The target is the bacterial transcription termination/antitermination protein NusG.

Target sequence: MPKQQINLGRNWYVIHTYSGYEDAVARNLKQRIEALGMQDKIFNVLVPKEKKIKIKNGKRVVIEEKIYPGYVFVDMLVTDDSWYVVRNTPMVTGFIGAGTTPRPVQDEEIKEILRKIVEEEPKYKIEFTIGDLVKIMDGPFKNSEGKVQEIDKERGRVKVLVSLFGRDTPIDLDFLQVKKE

Starting binder sequence: SEEEAKKREDRKLQKKMRRNMRRFIKKSAGDKKLSAEKREKLRMLESDLEALGGRLDYKAALSYVAFVITN

Every structure and binding outcome here is a computed prediction, and none has been measured in an experiment.

## Candidate 1

We begin with two mutations in the binder's first helix, Asp10Gln and Met21Ser. Asp10 forms a salt bridge with the target's Lys111, and Met21 rests against its Leu114 and Val118.

The computed result is much weaker binding, so the starting design remains the running best. The pose shifts: Gln10 has no steady partner, Ser21 hydrogen-bonds to the target's Lys111, and the binder's Met17 and Asn20 lose their contacts. Giving up a charge pair and a hydrophobic contact together probably lets the helix slide.

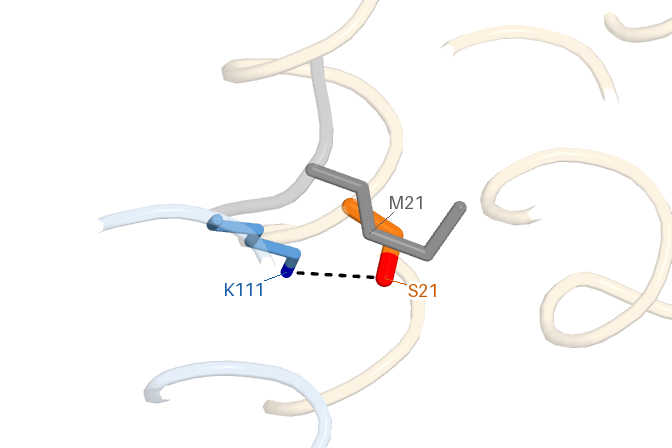
Met21Ser near the target's Lys111, with the old binder laid onto the new pose, the old side chain gray, the new one orange and target residues blue. Only one of the repeated predictions is pictured each time, with dashes for its possible hydrogen bonds; the text counts only contacts that most of the models share.

## Candidate 2

Next come Met17Tyr and Phe24Leu, on the same helix. Met17 lies against the target's Leu114 and Arg115, and Phe24 against its Ile117 and Val118.

The binding call for this pair is a large predicted loss, and the complex can't be placed reliably. Tyrosine may be too bulky, or leucine may cover too little hydrophobic surface; we can't tell which.

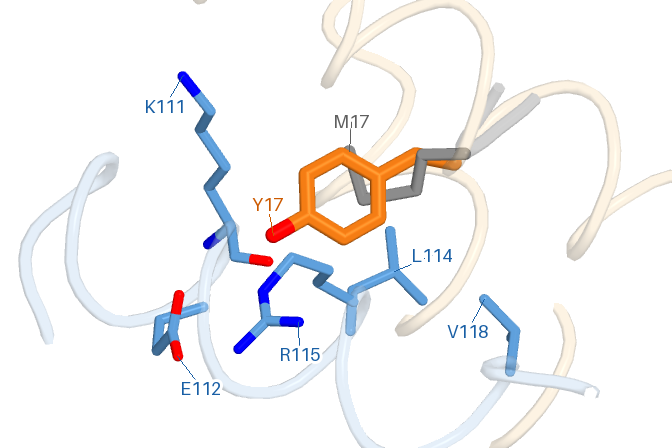
Met17Tyr near the target's Leu114, Arg115 and Val118, with the variant laid onto the earlier pose.

## Candidate 3

Now take Arg23Gln and Leu62Trp. Arg23 makes a salt bridge with the target's Glu120. Leu62, in the binder's third helix, nestles among the target's Trp12, Leu46, Ile110 and Ile113.

If I had to sum up this prediction, it'd be much worse. No dependable pose emerges. Tryptophan could overfill that hydrophobic pocket, though glutamine also removes a charge pair.

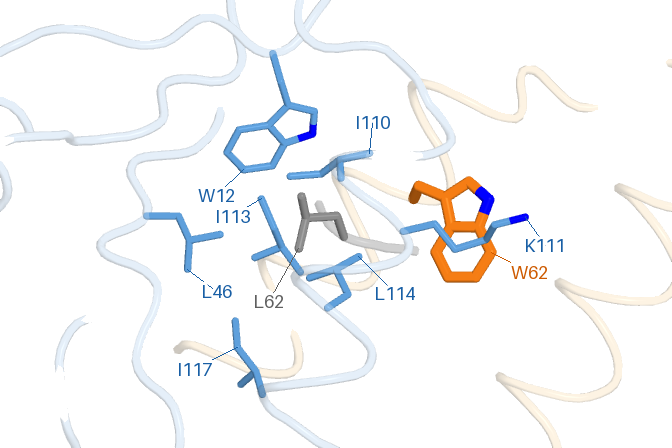
Leu62Trp among the target's Trp12, Leu46, Ile110 and Ile113.

## Candidate 4

Here we have Tyr58Leu and Leu62Ser. Tyr58 leans on the target's Ile110 and Lys111, one helical turn from Leu62 in its pocket.

For these mutations, we compute far weaker binding, with the binder's placement uncertain. Both side chains shrink, and serine is polar, so a plausible cost is hydrophobic surface left uncovered.

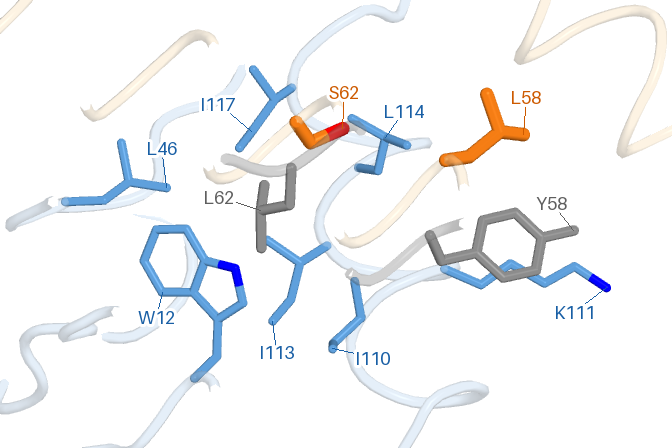
Tyr58Leu and Leu62Ser near the target's Trp12, Ile110 and Lys111, with the variant laid onto the earlier pose.

## Candidate 5

Back on the first helix, we try Asn20Tyr and Lys27Glu. Asn20 touches the target's Val118, while Lys27 sits near a like charge, the target's Lys51.

Predicted binding drops sharply relative to the running best, and no trustworthy pose comes out. Reversing the charge looks helpful on paper, but the target's acidic Glu120 is also in this region, and tyrosine may be too large. Either could be responsible.

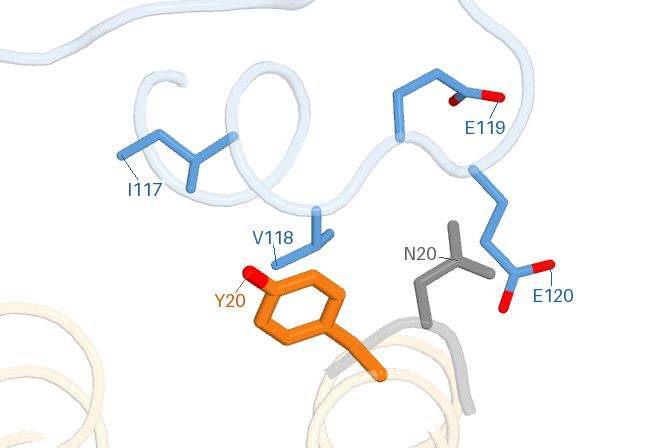
Asn20Tyr beside the target's Ile117, Val118, Glu119 and Glu120.

## Candidate 6

This candidate combines Leu62Ile and Ala66Leu. Leu62 occupies the pocket, and Ala66 fits against the target's Trp12, Asn44 and Leu46.

In short, the prediction is far worse, with no settled arrangement of the chains. Both replacements are hydrophobic, so I suspect shape: isoleucine branches nearer the backbone, and leucine needs much more room than alanine.

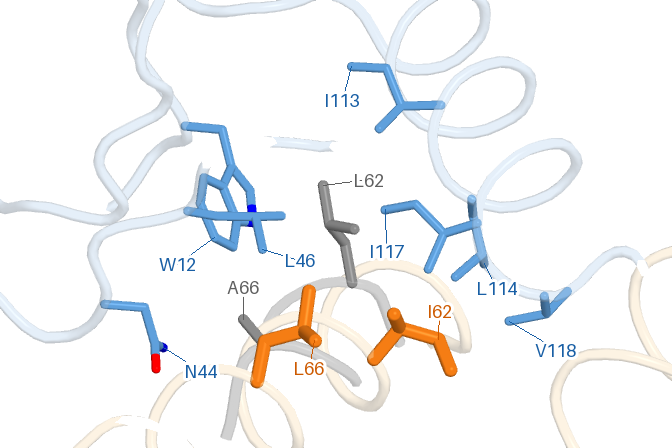
Leu62Ile and Ala66Leu near the target's Trp12, Asn44 and Leu46, with the variant laid onto the earlier pose.

## Candidate 7

Now a single mutation, Ala60Tyr. Ala60 is in the third helix and has no steady contact with the target.

Computed binding is weaker, and we keep the starting design. The tyrosine finds no lasting partner either, so the contacts don't explain the loss.

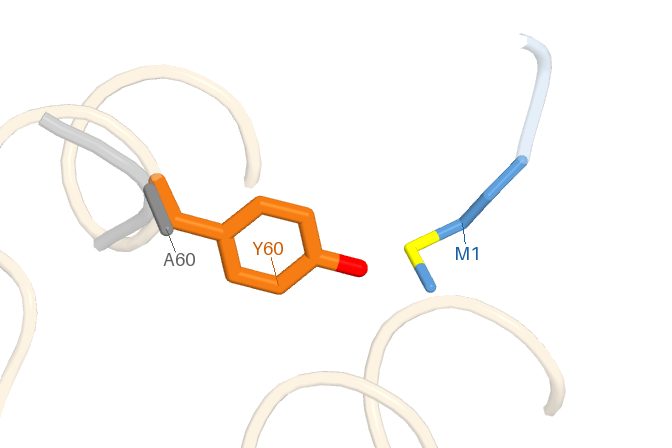
Ala60Tyr with the target's Met1.

## Candidate 8

Phe67Arg lies farther along that helix, where the phenylalanine just grazes the target's Asn44.

The call here is greatly weakened binding in the prediction, and the pose becomes unreliable. So light a contact hardly explains that. Perhaps the ring supports the binder's own fold, or a charge is unwelcome here.

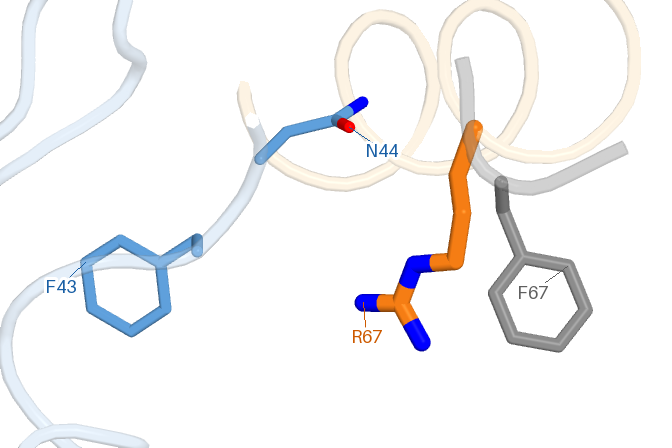
Phe67Arg near the target's Phe43 and Asn44.

## Candidate 9

Consider Arg23Lys with Lys59Glu. Arg23 pairs with the target's Glu120. Lys59 touches the target's Ile110 and hydrogen-bonds with its Asn11 and the backbone of its Arg10, with a backbone hydrogen bond to Trp12 as well.

My summary of this prediction is much worse, without a credible pose. Arg23Lys keeps its charge, whereas glutamate at 59 reverses one and can't donate side-chain hydrogen bonds. That makes Lys59Glu the likelier cause, although it isn't tested alone.

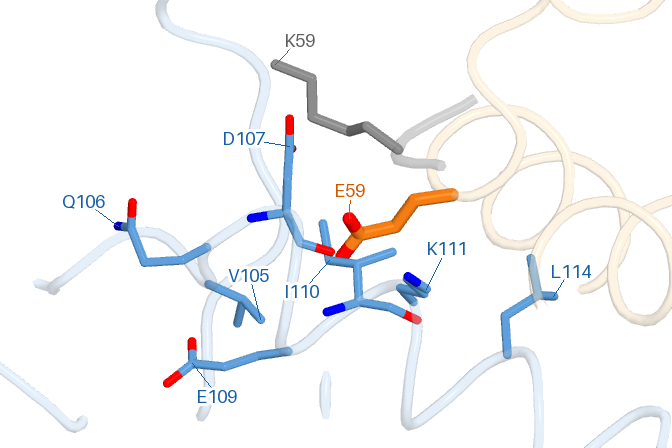
Lys59Glu near the target's Asp107, Glu109 and Ile110, with the variant laid onto the earlier pose.

## Candidate 10

With Asn20Leu, we return to the polar side chain lying against the target's Val118.

We compute tighter binding, and this becomes the running best. Leu20 keeps the contact with Val118, and a nonpolar side chain of modest size plausibly suits valine better. Elsewhere, the binder's Lys27 gains a salt bridge to the target's Glu120 and its Ala61 reaches Leu114, while its Met21, Phe24 and Tyr58 each give up some hydrophobic contact.

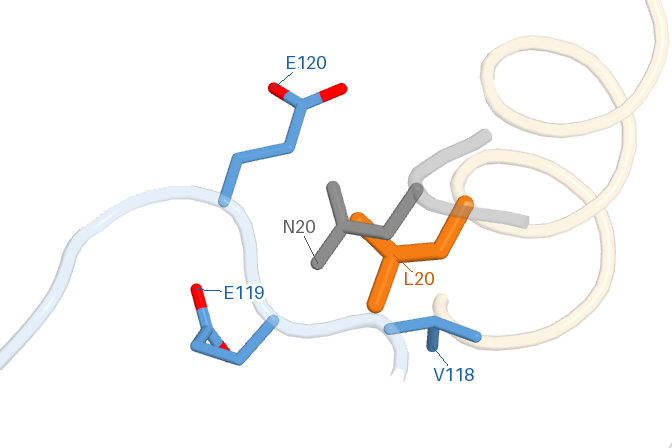
Asn20Leu beside the target's Val118, Glu119 and Glu120.

## Candidate 11

Carrying Leu20 forward, we add Leu62Ile and Ile69Leu. Leu62 still fills its pocket, and Ile69 brushes the target's Ile117.

Relative to the running best, predicted binding falls steeply, and the binder has no well-defined position. These mutations only rearrange side-chain branching. Leu62Ile is shared with candidate 6, which suggests a shape-sensitive pocket, but both times it has company.

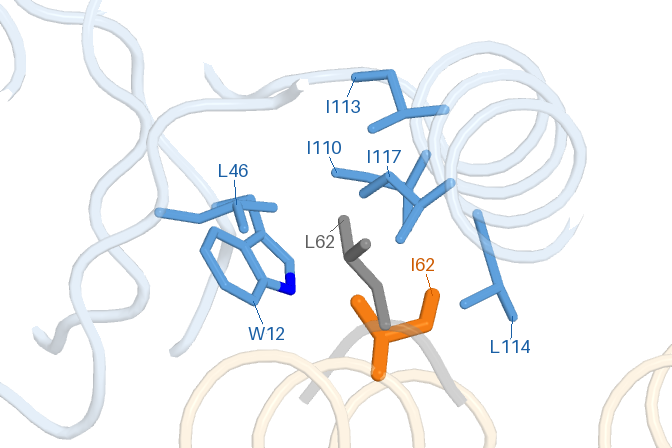
Leu62Ile among the target's Trp12, Leu46, Ile110 and Ile113.

## Candidate 12

Ile69Ala, on its own, trims the side chain that lightly touches the target's Ile117.

In a word, the prediction is worse. Ala69 makes no steady contact, and the salt bridge from the binder's Lys27 to the target's Glu120 disappears, though the binder's Leu62 now reaches Leu114. Even a marginal hydrophobic contact may help seat this helix.

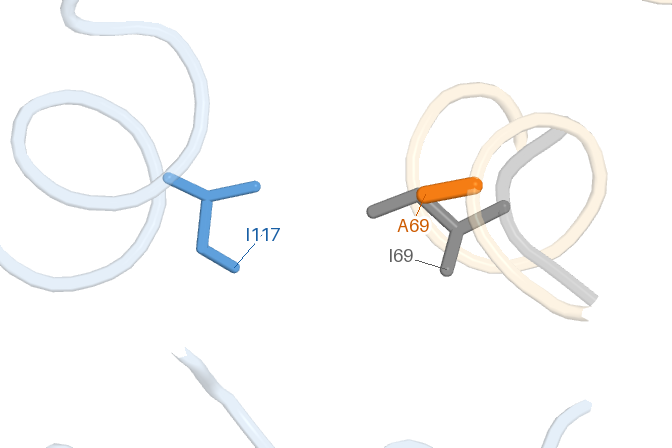
Ala69, from Ile69Ala, with the target's Ile117.

## Candidate 13

Leu62Tyr changes only the residue enclosed by the target's Trp12, Leu46, Ile110 and Ile113.

The computed outcome is far weaker binding, with no convincing pose, and this time the loss belongs to position 62. Taken with the tryptophan, serine and isoleucine candidates, it suggests a pocket matched to leucine's size, shape and nonpolar character.

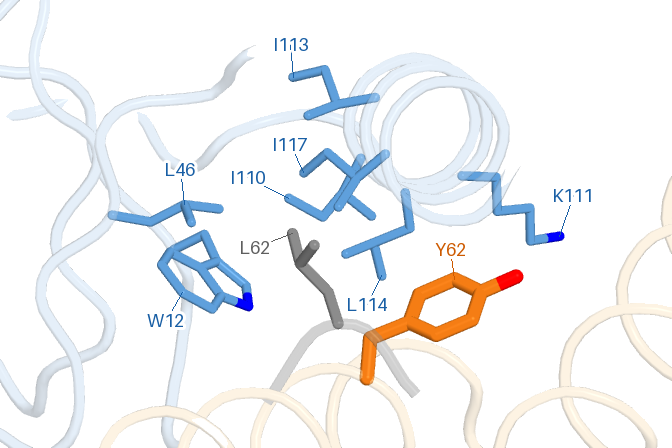
Leu62Tyr among the target's Trp12, Leu46, Ile110 and Ile113.

## Candidate 14

Ala36Ser and Glu40Lys are in the binder's second helix, where neither original residue steadily touches the target.

The predicted call is strongly weakened binding. Neither new residue finds a partner, and the one gain, the binder's Leu62 meeting the target's Leu114, doesn't explain it. An effect on the binder's fold or overall charge is possible.

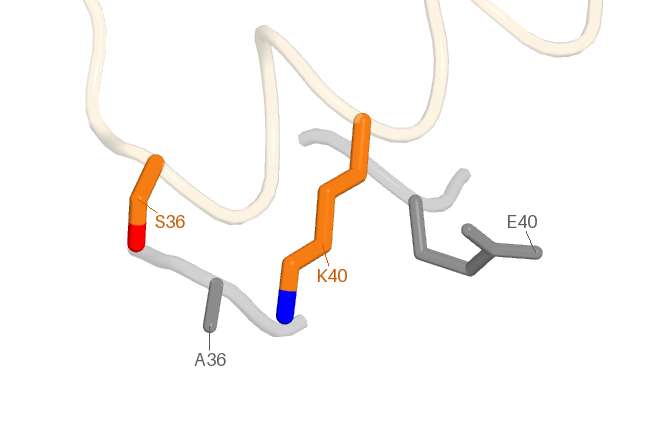
Ala36Ser and Glu40Lys, with the old binder laid onto the new pose and no target residue close enough to draw.

## Candidate 15

Now we try Lys6Leu and Met17Ile in the first helix. Lys6 has no steady target contact, while Met17 lies against the target's Leu114 and Arg115.

If I had to give this prediction one word, it'd be better, and both mutations join Leu20 in the running best. Leu6 skims the target's Lys111, and Ile17 retains Leu114. The binder's Glu9 now forms salt bridges with the target's Lys111 and Arg115, and its Leu13 meets Arg115, while its Arg23 and Lys27 lose their bridges to Glu120. Removing a positive charge near that basic patch may help, as may a compact side chain at 17, but we can't divide the credit.

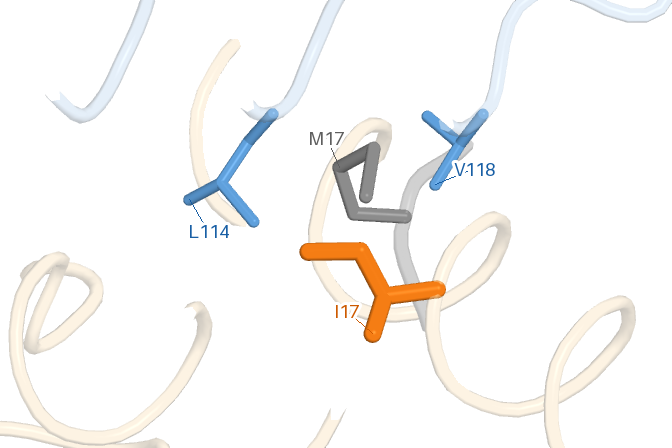
Met17Ile near the target's Leu114 and Val118, with the old binder laid onto the new pose.

## Candidate 16

To that design we add Ser35Ala, in the second helix, and Ala60Tyr, in the third. Neither original residue has a steady target contact.

Computed binding is tighter, so both mutations are kept. Ala35 stays clear of the target, but Tyr60 lies against the target's Arg10. The binder's Lys16 gains a salt bridge to the target's Glu119, and its Lys59 trades a hydrogen bond with Asn11 for one with the Arg10 backbone.

Aromatic rings pair well with arginine, and alanine favors helices, so either mutation could contribute. Remember that Ala60Tyr alone was predicted to weaken the starting design, so its effect may depend on the surrounding sequence.

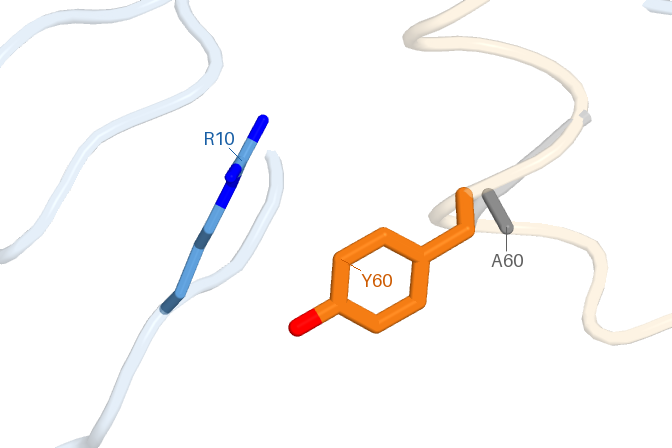
Ala60Tyr beside the target's Arg10.

## What NusG wants from a binder

The overall best is candidate 16, carrying Lys6Leu, Met17Ile, Asn20Leu, Ser35Ala and Ala60Tyr. It is predicted to bind far better than the starting design, with a confidently modelled interface.

Final binder sequence: SEEEALKREDRKLQKKIRRLMRRFIKKSAGDKKLAAEKREKLRMLESDLEALGGRLDYKYALSYVAFVITN

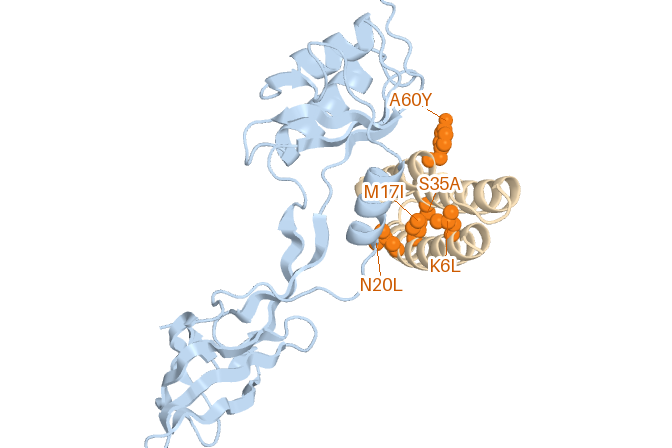
The whole final complex, with the target pale blue, the binder pale orange and the side chains that differ from the start as orange spheres.

The predictions favor a hydrophobic center supplied by two binder helices. On the third, keep Leu62 in the pocket formed by the target's Trp12, Leu46, Ile110, Ile113 and Leu114, flanked by aromatic Tyr58, nonpolar Val65 and Ile69, and small Ala66. On the first, medium-sized nonpolar residues, Leu13, Ile17 and Leu20, cover the target's Leu114 and Val118.

Around that center, the favored design has matching polar groups. The binder's Glu9 faces the target's Lys111 and Arg115, and its Lys16 and Arg19 face Glu119 and Glu120. Its Lys59 hydrogen-bonds to the target's Arg10 and Trp12, and its Ser63 to Trp12 and Asp75, while its Tyr60 rests on Arg10.

The predictions argue against replacing Leu62, shrinking Ile69 or putting arginine at 67. Less certainly, because these came in pairs, they disfavor tyrosine at 17 or 20, extra bulk at 66, and glutamate at 27 or 59. And they give no reason to treat positions away from the interface as free to change.